The starting design is a helical minibinder of 89 residues, modeled against a DUF2268 domain-containing protein from Paracoccaceae. All structures and binding effects described here are computed, and none has been tested by experiment.

Target sequence: MTWHLHFLNARGQLDRWRPAVEEGVEKVRRRCARVVEALPAADFVVRAEPGGAIPEIGHVGQSPAPGVIFLTLDPTNPALVTHMGAAFERMVAHEVHHALRWEGPGYGDSLGEALVSEGLAGQFVRLLFQSPPEPWERSTPNAALREAAGRARTQWDATDYGHARWFYGRGELGRWTGYALGYRLVGLWLSERPGRSAADAAHEPAASFRPLLDRLAALGC

Starting design: MKPLTPEDIEEIKRRLFFLQFVFGGLPEEEIEEKFSKIMAEVNRAAREGKLEEDDDVYNLFKRLIKEFFPGFSSQVAYLLARYVIEAKR

Folding the sequences together gives this model.
């Protein structure tokens, strides 16, 4: 399987960053090859978008379709200068896991599917880099996490759950609550299955993780 | 949310050019026609006062993508919703 980089660079805004993107994606490919038997085919579409990234790091990824990964850089954000190394590699790996999942169940439409898709991607980064949780994965205090787990139990199958309130802080939930909850949920699931990893669980149905919500709603009280 | 102006719509269109990788296989004219219909639905919802919170926009786009681009991912809906919300900031 082959990875292709496509730079949307007609205005030259990516010239400075092209070597770092190429190096970072290749480093991720090598790390993934150690734990994934068959890497997904992928088109990486690299673009510059002022104001279009996570402010704290200056980049963001999306995996909107099978075999398609968007890597967005904000060349006007000074945080980009210091985040094109390991942080960029972790972001790319996060999106590569979504691409792996696209070969099976995909991202899905329900709250439960979103929580598991993001949680597996976060645990995949942990697998590859032995890294601590990202800020969005450790963003939510235990009391709020317990409350979110309770909500997730009742909304698990809902498709109109409110993606912005669960993931972007645009409602009654704290910023990044869904990332933190999904990370912990998948982490518990894996901790009970020492022969499994986020790599080989890429196609695990979201329903397999649902029972662990009861433990998150109770633990750390 | 106030209705999108023609300038807002042009900015959203500009950001959509990279979505050719997602909508590949569809004729460009079909994509443009469906995009215009989606923007009209967004503006109707805005005029009716139905887009008060970000999730009103996200949920609307999940429905619209299912209607106009069936078989495409909720991730496409989330990208479009973000672009619309950002255009009005």
């Amino acid at each position: 399987m082959t990875w292709h980089l496509h730079f949307l660079n007609a205005r030259g805004q990516l010239d400075r960053w092209r070597p770092a993107v190429e190096e970072g994606v290749e480093k991720v490919r090598r790390r993934c090859a150690r734990v994934v038997e068959a890497l997904p085919a992928a088109d990486f579409v690299v673009r510059a978008e002022p104001g279009g990234a996570i402010p704290e790091i200056g980049h963001v990824g999306q995996s909107p379709a099978p075999g398609v990964i968007f890597l967005t850089l904000d060349p006007t954000n000074p945080a980009l200068v210091t985040h094109m190394g390991a942080a960029f590699e972790r972001m790319v790996a996060h999106e590569v896991h979504h691409a792996l999942r696209w070969e099976g169940p995909g991202y899905g439409d329900s709250l439960g599917e979103a929580l598991v898709s993001e949680g597996l991607a976060g645990q995949f980064v942990r697998l590859l880099f032995q890294s601590p949780p990202e800020p969005w994965e450790r963003s939510t205090p235990n009391a709020a996490l317990r409350e979110a787990a309770g909500r997730a139990r009742t909304q698990w199958d809902a498709t109109d759950y409110g993606h912005a309130r669960w993931f972007y802080g645009r409602g009654e939930l704290g910023r990044w609550t869904g990332y933190a909850l999904g990370y912990r949920l998948v982490g518990l699931w894996l901790s009970e299955r020492p022969g499994r990893s986020a790599a080989d669980a890429a196609h695990e149905p979201a329903a397999s993780f649902r029972p662990l919500l009861d433990r998150l709603a109770a633990l750390g009280c | 949310m106030k209705p999108l102006t023609p300038e807002d719509i042009e900015e959203i269109k500009r950001r959509l050019f990279f979505l050719q990788f997602v909508f590949g296989g569809l004729p460009e004219e079909e994509i443009e026609e469906k995009f215009s219909k989606i923007m009209a639905e967004v503006n109707r919802a805005a005029r009716e006062g139905k887009l008060e919170e970000d999730d009103d926009v996200y949920n609307l786009f999940k429905r619209l993508i299912k209607e106009f681009f069936p078989g495409f991912s909720s991730q496409v809906a989330y990208l479009l919703a973000r672009y619309v919300i950002e255009a009005k900031r």

The binder's second helix lays Phe18, Leu19, Phe21 and Val22 against a largely nonpolar target patch that includes Leu8, Val45 and Phe70. Its fourth helix brings Asp55 and Tyr58 to the target's His163 to Tyr168 stretch, while its fifth reaches target Tyr107, Asp109 and Tyr161. Each step alters the working design, the best so far. Residues belong to the binder unless identified as the target's.

Q: What does Tyr78Ser do in the fifth helix?

A: Predicted affinity decreases sharply, and the starting design stays. Tyr78 hydrogen-bonds to target Tyr161 and rests against target His163. The variant cannot be placed reliably, so its contacts are unknown, but serine is probably too short to replace the ring.

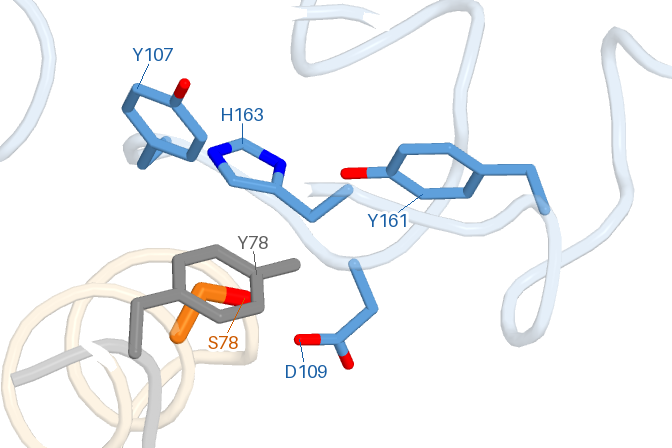
Tyr78Ser, overlaid on the earlier pose near target Tyr161 and His163, with the old side chain gray, the new one orange and target residues blue. These views use one predicted model apiece and draw its polar contacts as dashes; the text counts only contacts that most of the models share.

Q: How does Phe21Trp/Asn59Gln fare?

A: It ranks far lower and is dropped. In the second helix, Trp21 keeps phenylalanine's contacts with target His6 and Val45 and adds Asp43 and Phe70. In the fourth, Gln59 touches target Asp160 as asparagine does. Elsewhere, Tyr83 loses its hydrogen bond to target Arg47. The larger side chains may disturb the fit, though neither can be blamed individually.

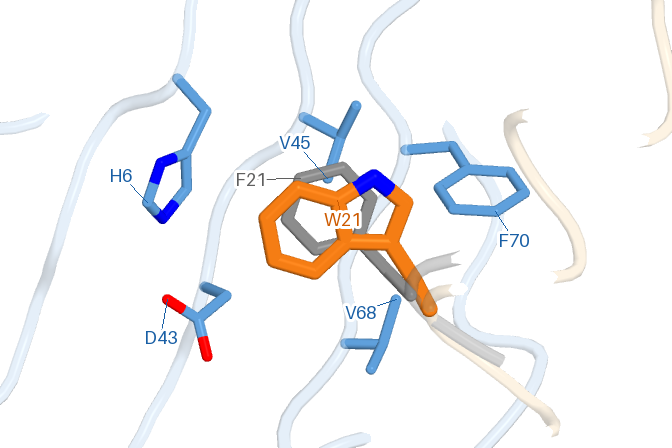
Phe21Trp beside target His6, Asp43, Val45 and Phe70.

Q: What happens with Tyr78His/Leu79Arg?

A: Predicted affinity increases, and this becomes the working design. His78 still lies against target His163 and now hydrogen-bonds to it instead of Tyr161. Its neighbor at position 79 trades leucine's contact with target Phe70 for an arginine that lies along target Gln62 and bonds to the Gly61 backbone.

The binder shifts, bringing Leu16 to target Leu8 and giving Arg14 a salt bridge with target Glu49, while Phe18 leaves target Arg47 and Phe70. The polar pair appears to suit this surface, but the credit cannot be divided.

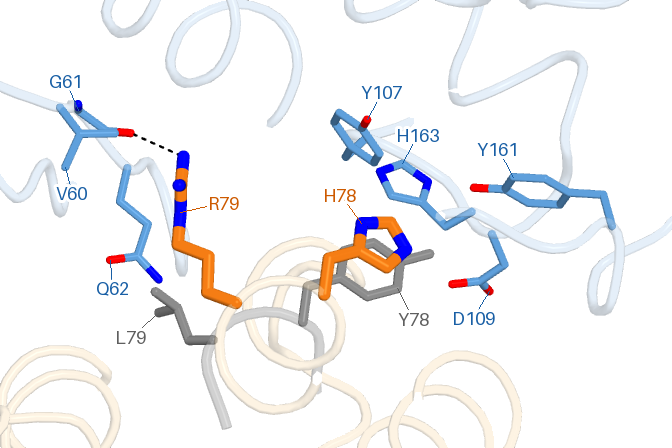
Tyr78His/Leu79Arg near target Gly61, Gln62, Tyr161 and His163.

Q: Where does Leu16Val/Asp55Ser rank?

A: Far lower, so neither substitution is kept. Leu16, in a loop, touches target Leu8 and Arg47. Asp55 accepts hydrogen bonds from the target backbone at His163, Ala164 and Arg165, and forms a salt bridge with Arg165. The variant has no dependable pose. Losing a carboxylate so well matched to backbone amides is a plausible cause, although it is not tested alone.

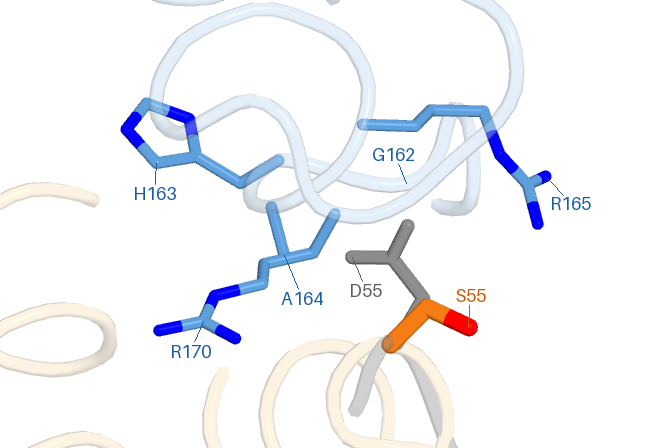
Asp55Ser, overlaid on the earlier pose beside target His163, Ala164 and Arg165.

Q: What is the effect of Ser74Ala?

A: Predicted affinity decreases steeply, and serine stays. Ser74, in the fifth helix, hydrogen-bonds to the backbone of target Gly108. Alanine lacks the hydroxyl and only grazes target Gly108 and Asp109. The binder also shifts, and Arg14 and Arg15 lose contacts with target Glu49. This single substitution suggests that one small polar group helps position the whole binder.

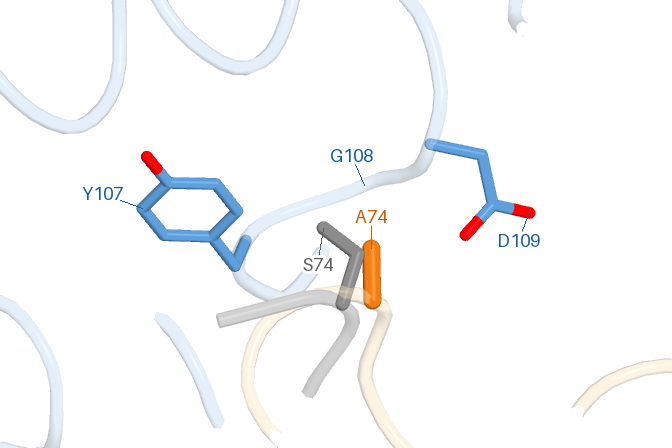
Ser74Ala next to target Tyr107, Gly108 and Asp109.

Q: And Ser74Ala/Gln75Arg together?

A: The pair ranks far below the working design and is discarded. Ala74 touches target Asp109, again without the bond to Gly108. Arg75 keeps glutamine's contact with target Tyr107 and adds Pro64, but loses the hydrogen bond to target Glu118 despite their opposite charges. The pose shifts too. Since Ser74Ala is costly by itself, all that can be said of Arg75 is that it does not rescue it.

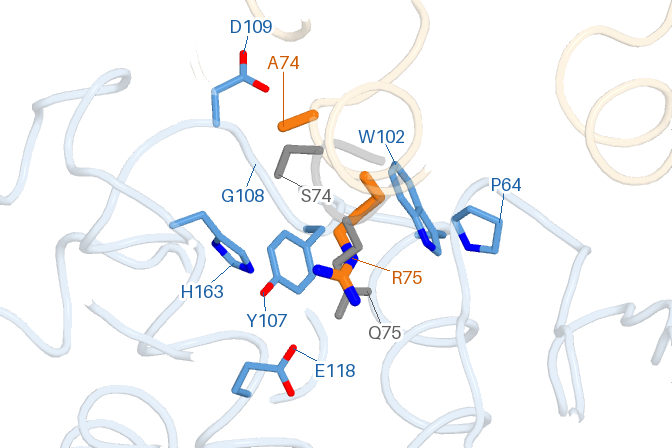
Ser74Ala/Gln75Arg among target Pro64, Tyr107, Gly108, Asp109 and Glu118.

Q: What comes of Ser74Tyr/Arg82Lys?

A: A large decrease in predicted affinity leaves the working design unchanged. Ser74 bonds to the target's Gly108 backbone, and Arg82, farther along the helix, leans on target Tyr168. No trustworthy pose emerges for the variant. Tyrosine has a hydroxyl, but probably holds it too far out to mimic serine. The part played by Lys82 is unresolved.

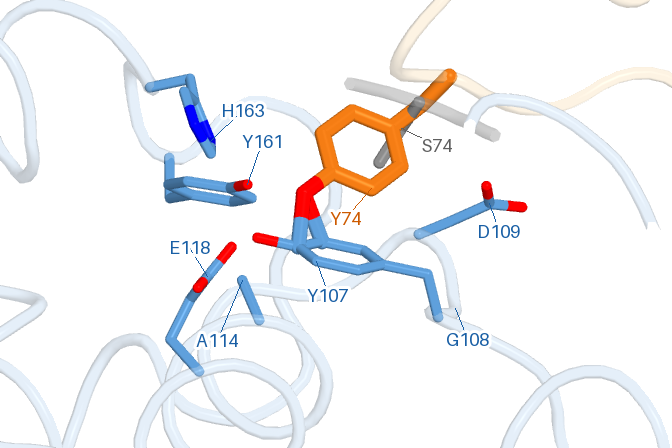
Ser74Tyr with target Tyr107, Gly108, Asp109 and Tyr161.

Q: How does Leu19Ile/Lys66Ile compare?

A: It ranks much lower and is not adopted. Leu19 brushes target Leu8 and Phe70, while Lys66, in the fourth helix, forms a salt bridge with target Asp109. The variant binds in a different modeled pose, where neither isoleucine keeps a consistent target contact. The lost charge pair may matter, as may placing a beta-branched residue in the second helix.

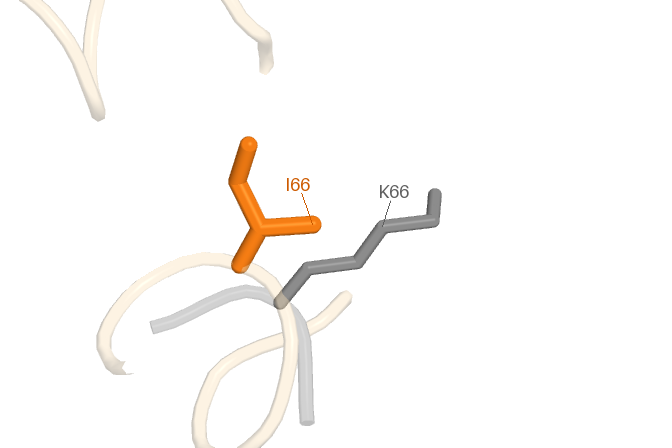
Lys66Ile, with the old binder overlaid on the new pose and no target residue near enough to draw.

Q: What does Leu16Gly/Arg82Asp bring?

A: Predicted affinity increases, and both substitutions enter the working design. Gly16 gives up leucine's contact with target Leu8 and only skims Arg47. Asp82 replaces arginine's contact with target Tyr168 with a salt bridge to target Arg170. Arg79 also gains a salt bridge to target Glu49, as Arg14 loses its own and Glu11 moves away from that like charge. Better charge matching may explain the gain, though glycine's flexibility could contribute.

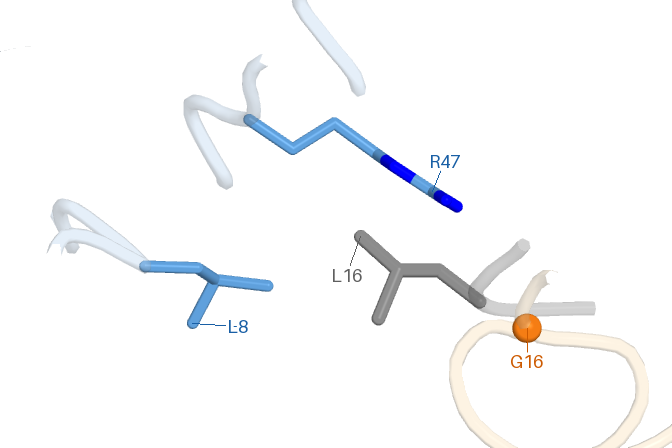
Leu16Gly beside target Leu8 and Arg47.

Q: What about Ser36Pro in the third helix?

A: The rank is essentially unchanged, and Ser36 is retained. Neither residue has a lasting contact with the target, although Leu19 picks up one with target Leu8. Proline often disrupts helices, but the model appears to tolerate it here.

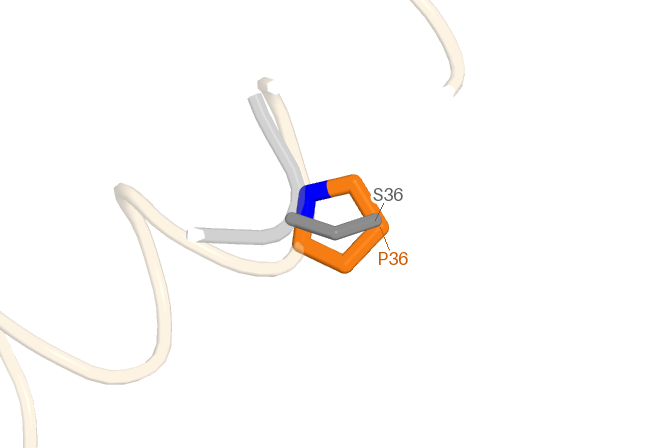
Ser36Pro, with no target residue near enough to draw.

Q: How does Tyr83Lys turn out?

A: Predicted affinity decreases, so tyrosine remains. Tyr83, in the fifth helix, makes only glancing contact with target Arg47 and Glu49, whereas lysine forms a salt bridge with Glu49. That new bridge does not explain the decline. One possibility is that it adds little where Arg79 already pairs with the same glutamate, while bringing more positive charge near target Arg47.

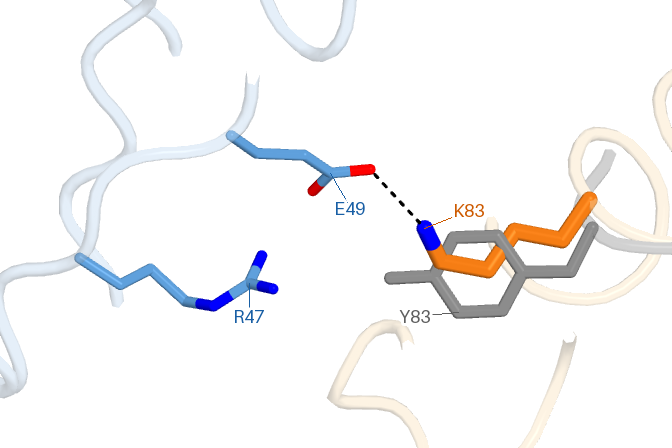
Tyr83Lys facing target Arg47 and Glu49.

Q: What follows from Pro3Glu/Glu28Leu?

A: The variant ranks far lower and is set aside. Position 3, in the opening loop, and position 28, in the third helix, have no persistent target contact before or after. Yet the salt bridges from Glu53 to target Arg165 and from Arg79 to target Glu49 disappear. The effect is presumably indirect, and the contacts do not reveal its origin.

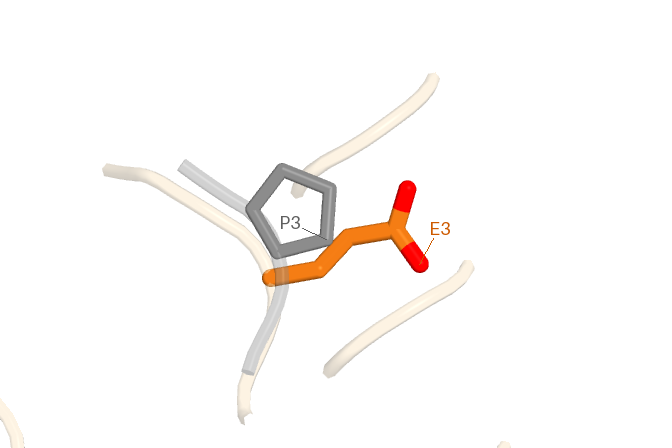
Pro3Glu, with no target residue close enough to show.

Q: What does Val22Leu change?

A: Predicted affinity holds about level, and valine stays. Although Val22 touches target Pro64 and Phe70 in the starting design, it has no regular target contact in the working design. Leucine makes none either, consistent with a tolerated exchange of similar nonpolar residues.

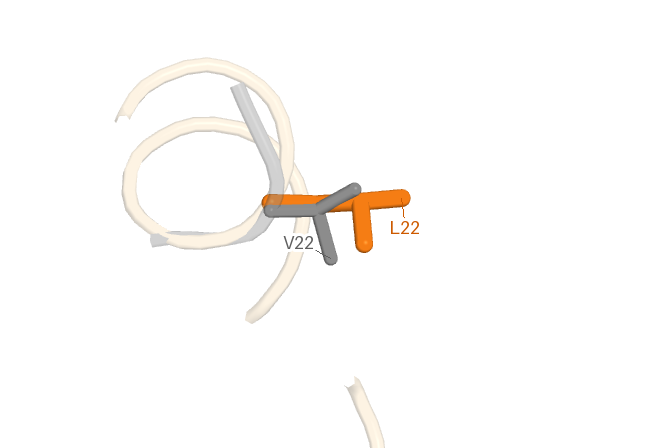
Val22Leu, with no target residue within drawing range.

Q: How does Asn59Ser/His78Leu do?

A: It ranks far lower, and neither substitution carries forward. Ser59 hydrogen-bonds to target Asp160, which asparagine simply touches. Leu78 still meets target His163, but Tyr58 loses its contact with that histidine, and Asp54 no longer nestles against target Arg170. Together with Tyr78Ser, this suggests that position 78 prefers a ring able to hydrogen-bond, though Ser59 may share responsibility.

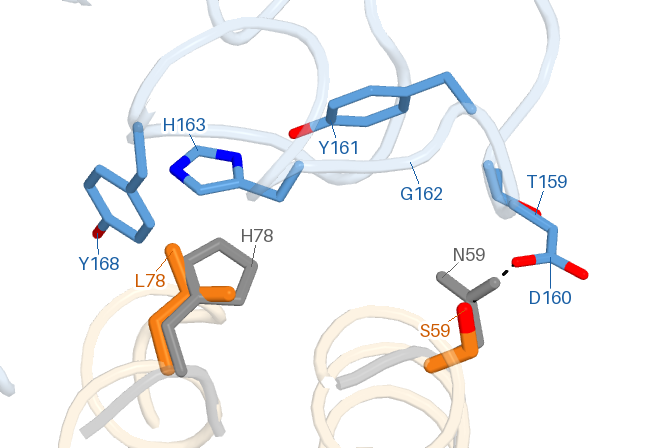
Asn59Ser/His78Leu near target Asp160 and His163.

Q: What is the result of Phe18Leu?

A: Predicted affinity increases, and Leu18 joins the working design. Neither side chain holds a consistent target contact from this second-helix position. Elsewhere, Lys66 gains contact with target Asp109, Phe72 meets target Pro64, and Arg79 bonds to the target's Gly52 backbone. The smaller residue may let the binder settle more favorably, but no direct contact accounts for the gain.

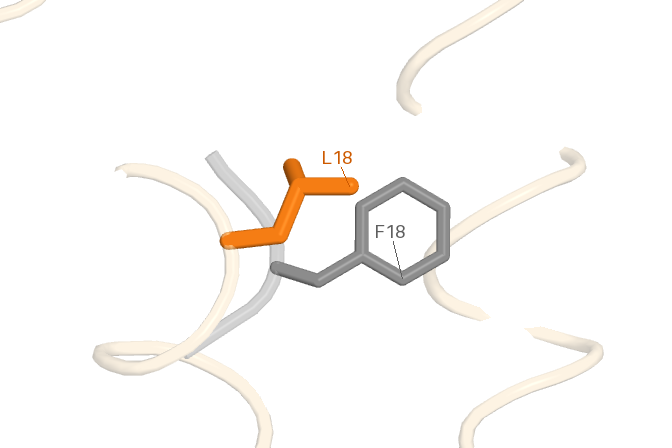
Phe18Leu, with no target residue near enough to show.

Q: What happens with Phe23Asp?

A: Predicted affinity decreases greatly, and phenylalanine is kept. Phe23, in the second helix, sits against target Leu8, Val45 and Phe70. Aspartate keeps none of these contacts, while Leu19 and Gln20 also lose touch with target Phe70. A short, charged side chain is likely a poor match for this hydrophobic patch.

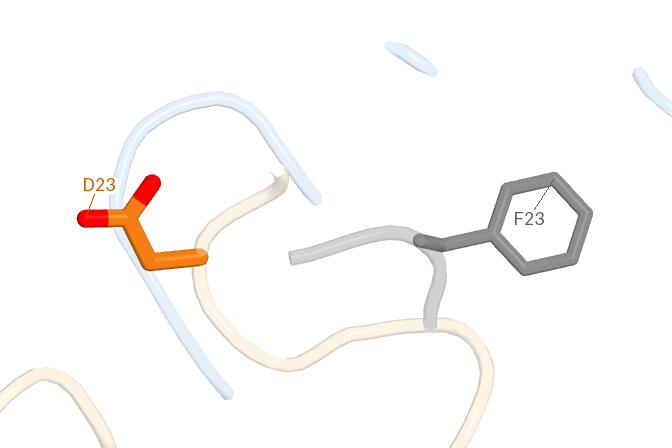
Phe23Asp, with the old binder overlaid on the new pose and no target residue close enough to draw.

The best design overall carries Leu16Gly/Phe18Leu/Tyr78His/Leu79Arg/Arg82Asp. It ranks far higher than the start, and its interface is predicted with confidence.

Final design: MKPLTPEDIEEIKRRGFLLQFVFGGLPEEEIEEKFSKIMAEVNRAAREGKLEEDDDVYNLFKRLIKEFFPGFSSQVAHRLADYVIEAKR

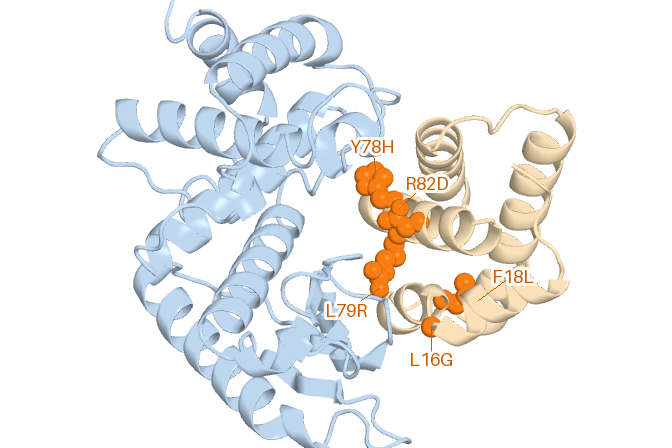
The final complex, with the target pale blue, the binder pale orange and the side chains that differ from the start as orange spheres.

For this target, the predictions favor a hydrophobic anchor combined with precisely placed polar groups. Phe23, supported by Leu19, covers the patch around target Phe70. Ser74 supplies a small hydroxyl for the target's Gly108 backbone, and position 78 does best with a polar ring against target His163. Asp55 meets the target backbone from His163 to Arg165, Gln75 bonds to target Glu118, and Lys66 pairs with target Asp109, though these three are changed only alongside other substitutions.

The favored charges are Arg79 facing target Glu49 and Asp82 facing target Arg170, each introduced as part of a pair. Leucine is preferred to phenylalanine at position 18, and tyrosine to lysine at 83.

The models argue against putting an acid at position 23, removing the hydroxyl at 74 or shrinking 78 to serine. They also warn against assuming that an extra salt bridge raises predicted affinity, or that residues away from the interface can be changed freely.